# Designing a minibinder against a ricin B lectin domain protein

The target is a ricin B lectin domain-containing protein from Streptomyces, possibly a single domain of it.

Target sequence: MELQAADSNACLAAVDRNGFRAGLDFCTTDWETGLWQVIPVDNSSVEFRTVSGGKCLEVENSGTQAGAAVQVWDCTGGKQMRWQMDLVDPVRNLYQLRPTHTSDRCLDIVNGALELGVNAQSWYCNQTEAQLWRIKPVERRPTS

Starting binder sequence: SMSASEQLERLQAAIIAVMERRGLDVDDVESVSDEELDAVMNEAIERYGGKEALAGLDTAESARRVRAILRRYARQR

Every structure and outcome here comes from a computational prediction; none has been measured in an experiment.

## 1. E52D/R72L

The starting design is the first running best. Its Glu52, in helix 3, grazes target Leu116 and Gly117, while Arg72, in helix 4, forms a salt bridge with target Asp30. The variant is predicted to bind far more weakly and is dropped. It docks differently, with Leu72 against target Phe20 and Gly23 and Asp52 just reaching Asp30. Losing the charge pair may unseat helix 4, but the two mutations cannot be judged separately.

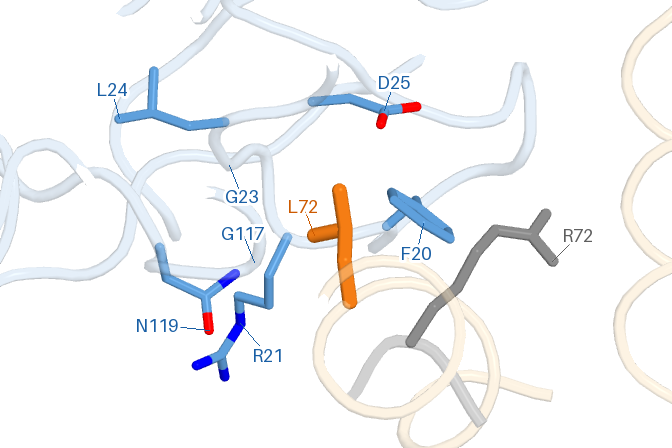
R72L near target Phe20, Gly23 and Asp25, with the binders overlaid, the old side chain gray, the new one orange and target residues blue. The close-ups each come from a single predicted structure, whose polar contacts are dashed; the description keeps to bonds found in a majority of the models.

## 2. A55K/R65Q

Binder Ala55, in helix 3, only brushes target Phe20. Arg65, in helix 4, pairs with target Asp25, lies against Trp31 and hydrogen-bonds to Thr33. Together the mutations are predicted to impair binding severely, and the model finds no reliable placement for the binder. Glutamine cannot form the salt bridge, which is a plausible cause, though the lysine may contribute.

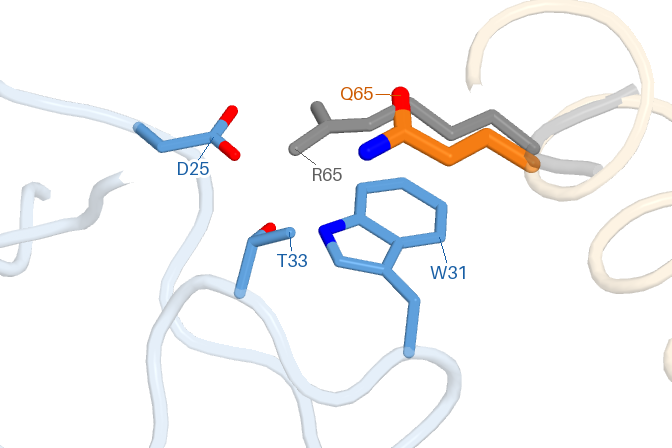
R65Q, overlaid on the starting complex beside target Asp25, Trp31 and Thr33.

## 3. R65Y

Here binder Arg65, the partner of target Asp25, Trp31 and Thr33, changes alone. By the model, the variant is much less likely to bind, and no dependable complex emerges. Tyrosine offers a flat surface and a hydrogen-bonding group, so the result suggests that this site also needs arginine's positive charge or flexible reach.

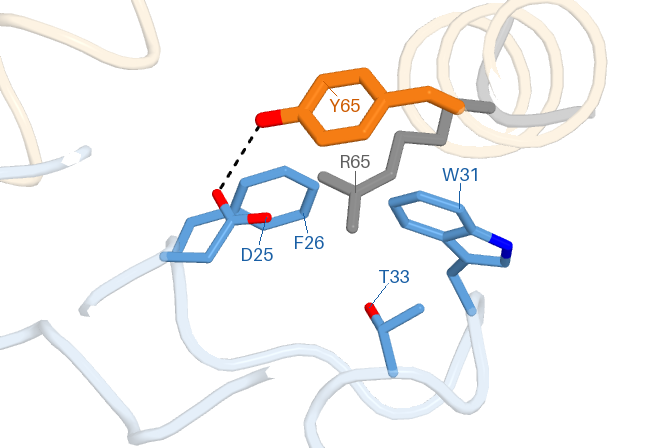
R65Y with target Asp25, Phe26, Trp31 and Thr33.

## 4. L54I

Binder Leu54, in helix 3, nestles among target Ala13, Ala14, Phe20, Gly23 and Asp25. Exchanging it for its isomer is predicted to be very harmful, leaving the binder's position uncertain. Isoleucine is similarly hydrophobic but branches next to the backbone, so it probably fits this patch, or the helix itself, less comfortably.

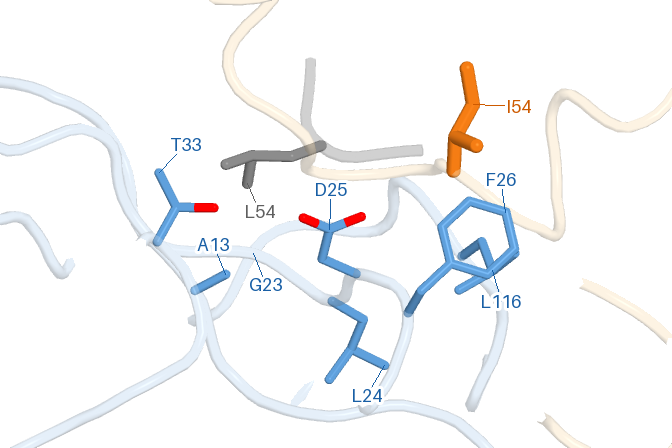
L54I, overlaid on the starting complex near target Ala13, Gly23 and Asp25.

## 5. R65L/R72Y

Both mutations replace helix 4 arginines that form salt bridges, Arg65 with target Asp25 and Arg72 with target Asp30. Much weaker binding is predicted, with no trustworthy set of new contacts. Neither replacement is charged, and leaving the aspartates without these partners is a reasonable explanation, although each mutation's share is unknown.

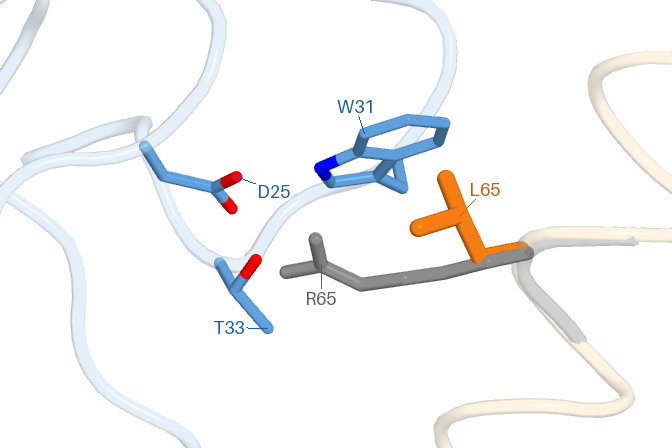
R65L, overlaid on the starting complex beside target Asp25, Trp31 and Thr33.

## 6. A55P

Binder Ala55 makes only a glancing contact with target Phe20. Proline here is predicted to impair binding greatly, and the model cannot settle on a docking arrangement. Proline lacks the backbone NH used in helical hydrogen bonds, so it may distort helix 3 and displace neighbors such as Leu54.

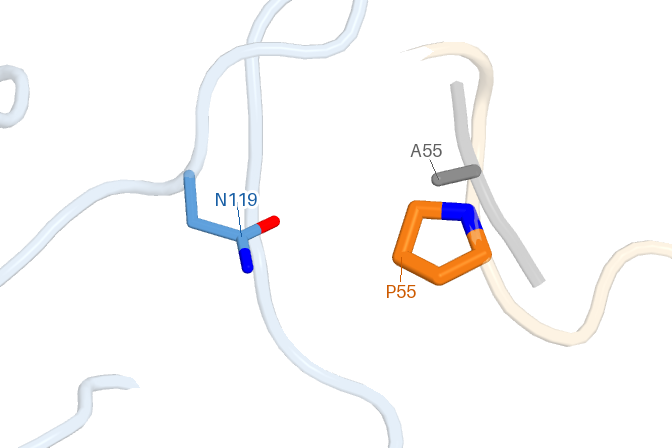
A55P with target Asn119.

## 7. A4H

Binder Ala4, early in helix 1, rests against target Asn9. With histidine, the binder is predicted to bind far more weakly. His4 touches target Cys27 and Thr28 and hydrogen-bonds to the Cys27 backbone, while binder Ala53 loses contact with target Phe26. The larger side chain may shift how the binder sits, but the contacts alone do not explain so large a decline.

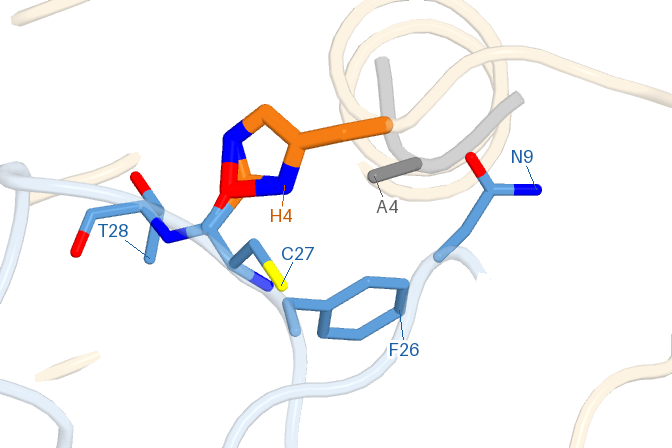
A4H with target Asn9, Phe26, Cys27 and Thr28.

## 8. A53Q

Binder Ala53, in helix 3, lies against target Asp25 and Phe26. Glutamine is predicted to be harmless but brings no gain, so it is not adopted. Gln53 keeps the contact with Phe26 and gives up the one with Asp25. The position apparently has room for a longer side chain, though this one finds no new partner.

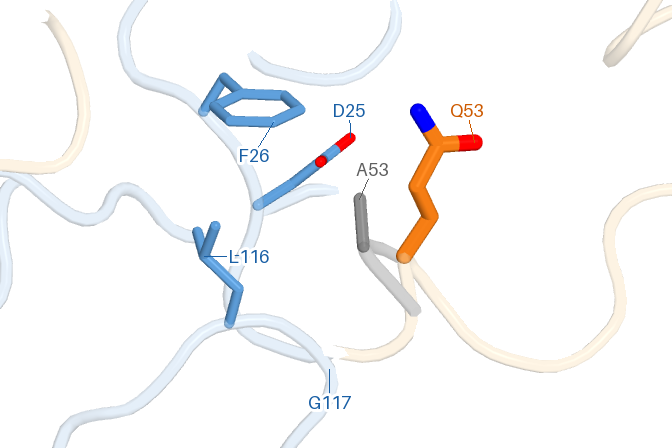
A53Q with target Asp25, Phe26, Leu116 and Gly117.

## 9. A4F

An aromatic ring replaces the small side chain of binder Ala4, next to target Asn9. The model makes this variant less likely to bind. Phe4 spreads over target Asn9, Ala10, Asp25, Phe26 and Leu114 through Leu116, and binder Ala53 again parts from Phe26. As with histidine, bulk here may disturb the fit elsewhere. More contacts need not mean a better interface.

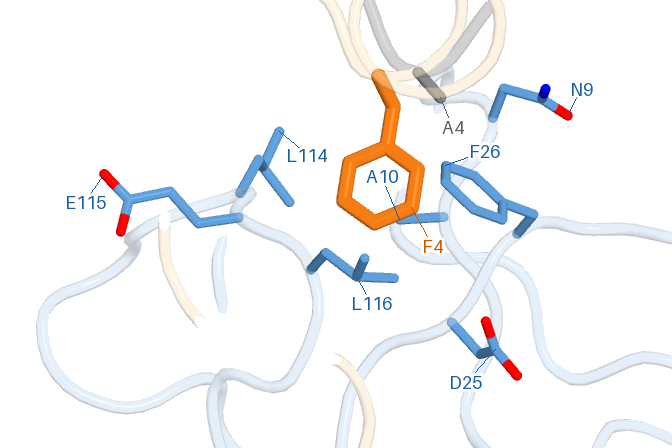
A4F, with the binders overlaid, near target Asn9, Phe26 and Leu116.

## 10. Q7L/R65N

Binder Gln7, in helix 1, lightly touches target Phe26 and Leu116, and Arg65 engages target Asp25, Trp31 and Thr33. The pair of mutations is predicted to be very harmful, and no convincing complex forms. Asparagine is probably too short, and lacks the charge, to stand in for arginine, but this variant cannot separate that effect from Q7L.

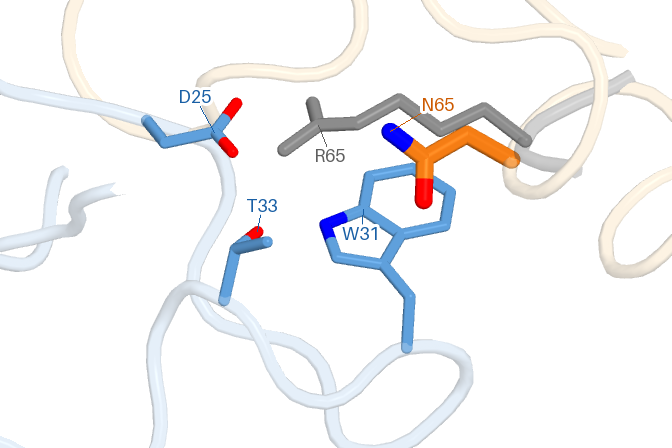
R65N, overlaid on the starting complex beside target Asp25, Trp31 and Thr33.

## 11. Q7L

Now binder Gln7, at the edge of target Phe26 and Leu116, changes with Arg65 intact. This alone is predicted to impair binding sharply, again without a reliable placement. Leucine might seem suited to such hydrophobic neighbors, and glutamine's faint contacts do not explain the loss. The starting design remains the running best.

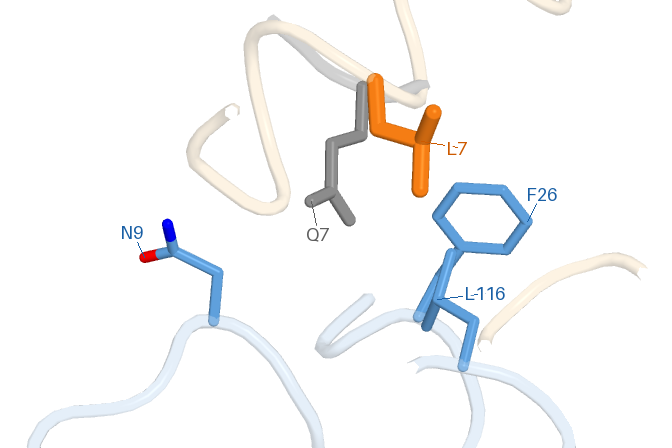
Q7L, overlaid on the starting complex near target Asn9, Phe26 and Leu116.

## 12. G56W

Binder Gly56, in helix 3, hydrogen-bonds through its backbone to target Arg17. The tryptophan variant is predicted to bind much more weakly, and its contacts cannot be assigned with confidence. Glycine permits close approach and unusual backbone angles, either of which a large indole side chain could prevent.

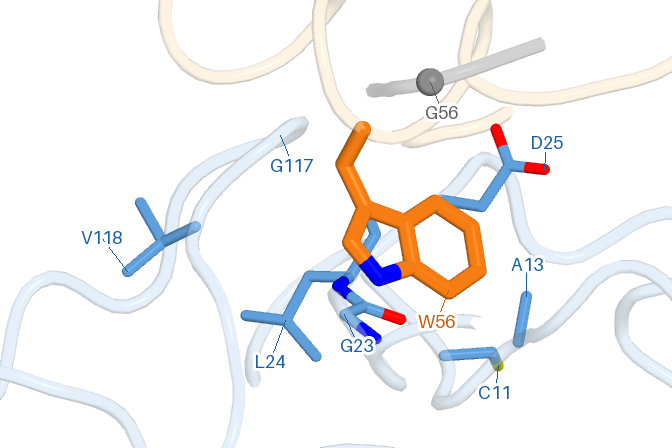
G56W, overlaid on the starting complex near target Ala13, Gly23, Asp25 and Gly117.

## 13. M2L/M41Y

Binder Met2, in the N-terminal loop, skims target Asn9, while Met41, in helix 2, has no consistent contact with the target. This variant is predicted to bind more tightly and becomes the running best, carrying both mutations forward.

Leu2 makes a backbone hydrogen bond to Asn9, and Tyr41 still has no stable target partner. Elsewhere, binder Ile45 meets target Phe26 and binder Glu61 meets target Thr33, while the salt bridge from binder Asp58 to target Arg17 is lost. These scattered changes suggest a small adjustment in how the binder sits, for which neither mutation can be credited alone.

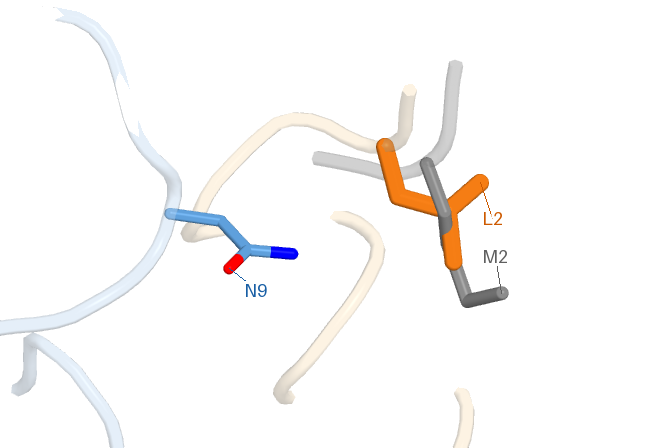
M2L with target Asn9.

## 14. L54I

In the new running best, binder Leu54 sits against target Ala13, Phe20, Gly23 and Asp25. Isoleucine is predicted to be harmful in this background too, so leucine stays. Ile54 touches the same residues, but binder Ile45 loses target Phe26. Branching near the backbone may alter the packing enough to affect other parts of the interface.

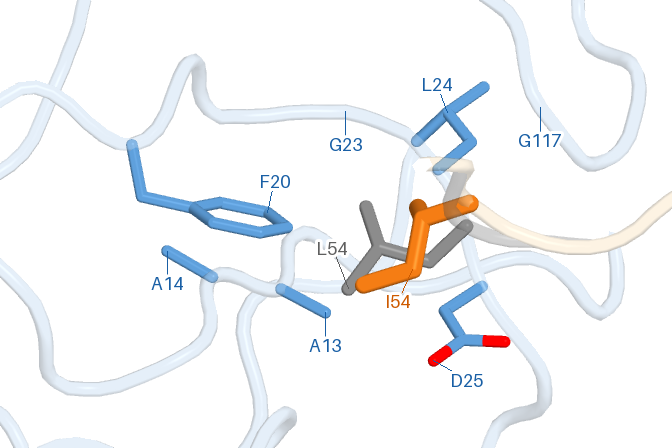
L54I with target Ala13, Phe20, Gly23 and Asp25.

## 15. E61H/R65Y

Binder Glu61 and Arg65 lie a turn apart on helix 4. Both contact target Thr33, and Arg65 also holds Asp25 and Trp31. By the model, the double mutant is far less likely to bind than the running best, and it has no well-defined docking position. R65Y alone had a similar effect on the starting design, so it may suffice here; the role of His61 is unresolved.

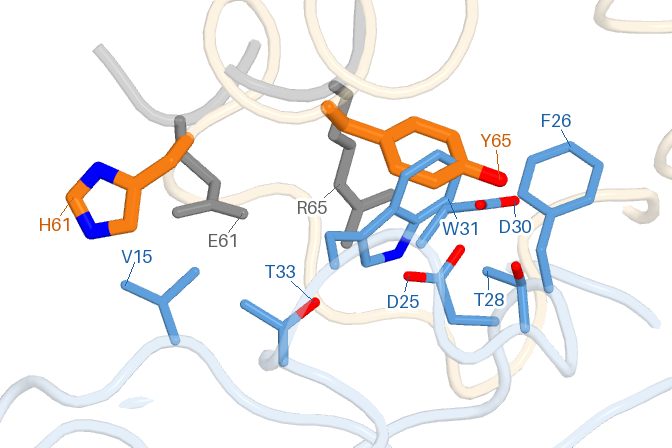
E61H/R65Y, overlaid on the earlier complex near target Val15, Asp25, Trp31 and Thr33.

## 16. A53Y

Binder Ala53 now only grazes target Leu116 and Gly117. Tyrosine is predicted to improve binding, and this variant becomes the running best.

Tyr53 covers target Ala13, Phe20, Gly23, Leu24, Asp25 and Gly117. It hydrogen-bonds to Asp25, and its backbone bonds to the backbone of Gly117. Binder Leu54 leaves Ala13 and Phe20 for target Phe26 and Leu116, binder Tyr48 also reaches Leu116, and binder Ile45 releases Phe26. Tyrosine thus takes over much of leucine's former patch. A ring with a polar tip probably suits this mix of nonpolar surface and aspartate, which glutamine did not occupy in the starting background.

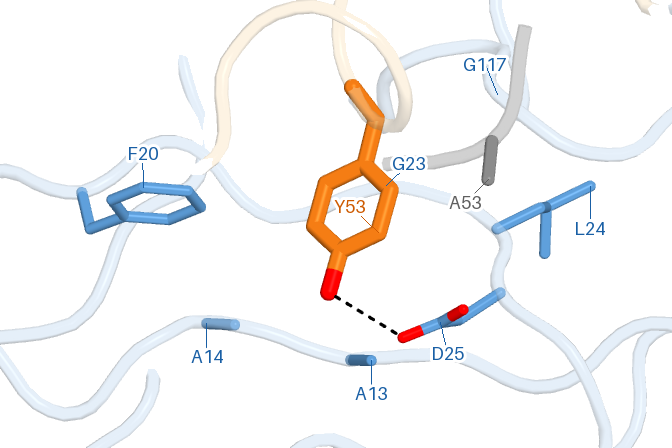
A53Y, with the binders overlaid, near target Ala13, Phe20, Asp25 and Gly117.

## What this target wants from a binder

The overall best design is M2L/M41Y/A53Y. It is predicted to bind far more tightly than the starting design, and its interface is modelled with confidence.

Final sequence: SLSASEQLERLQAAIIAVMERRGLDVDDVESVSDEELDAVYNEAIERYGGKEYLAGLDTAESARRVRAILRRYARQR

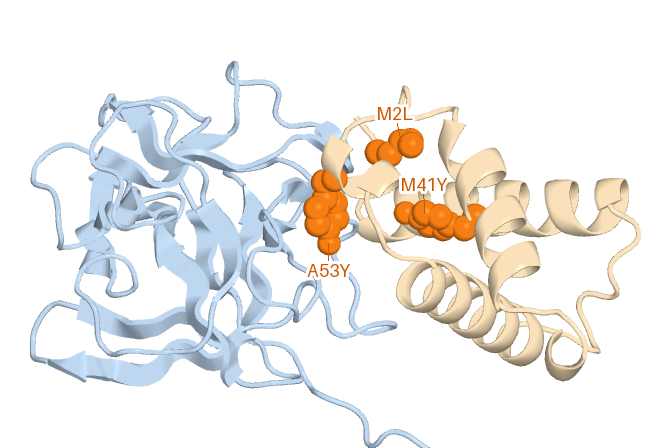
The whole final complex, with the target pale blue, the binder pale orange and the side chains of M2L/M41Y/A53Y as orange spheres.

The predictions favor positive charge on helix 4, facing the target's aspartates. Binder Arg65 is the clearest case: it engages target Asp25, Trp31 and Thr33, and every variant that replaces it fares far worse. Binder Arg72 pairs with target Asp30 and also looks worth keeping, though it is never changed alone. The salt bridge from binder Asp58 to target Arg17 is present again in the final complex, but its absence from one improved variant suggests it is less essential.

They also favor close nonpolar packing. Tyrosine at binder position 53 fills the patch around target Ala13, Phe20 and Gly23 while bonding to Asp25, and leucine is preferred to isoleucine at position 54. Target Phe26 is surrounded by binder Gln7, Leu8, Leu11, Tyr48 and Leu54, and target Trp31 is met by binder Leu8 and Ile69. Binder Leu2 and Tyr41 are supported only as a pair.

The model disfavors bulky rings at binder position 4, leucine at 7, proline at 55 and tryptophan at 56. It favors retaining Ala4, Gln7, Ala55 and Gly56, even though their contacts in the starting design look modest.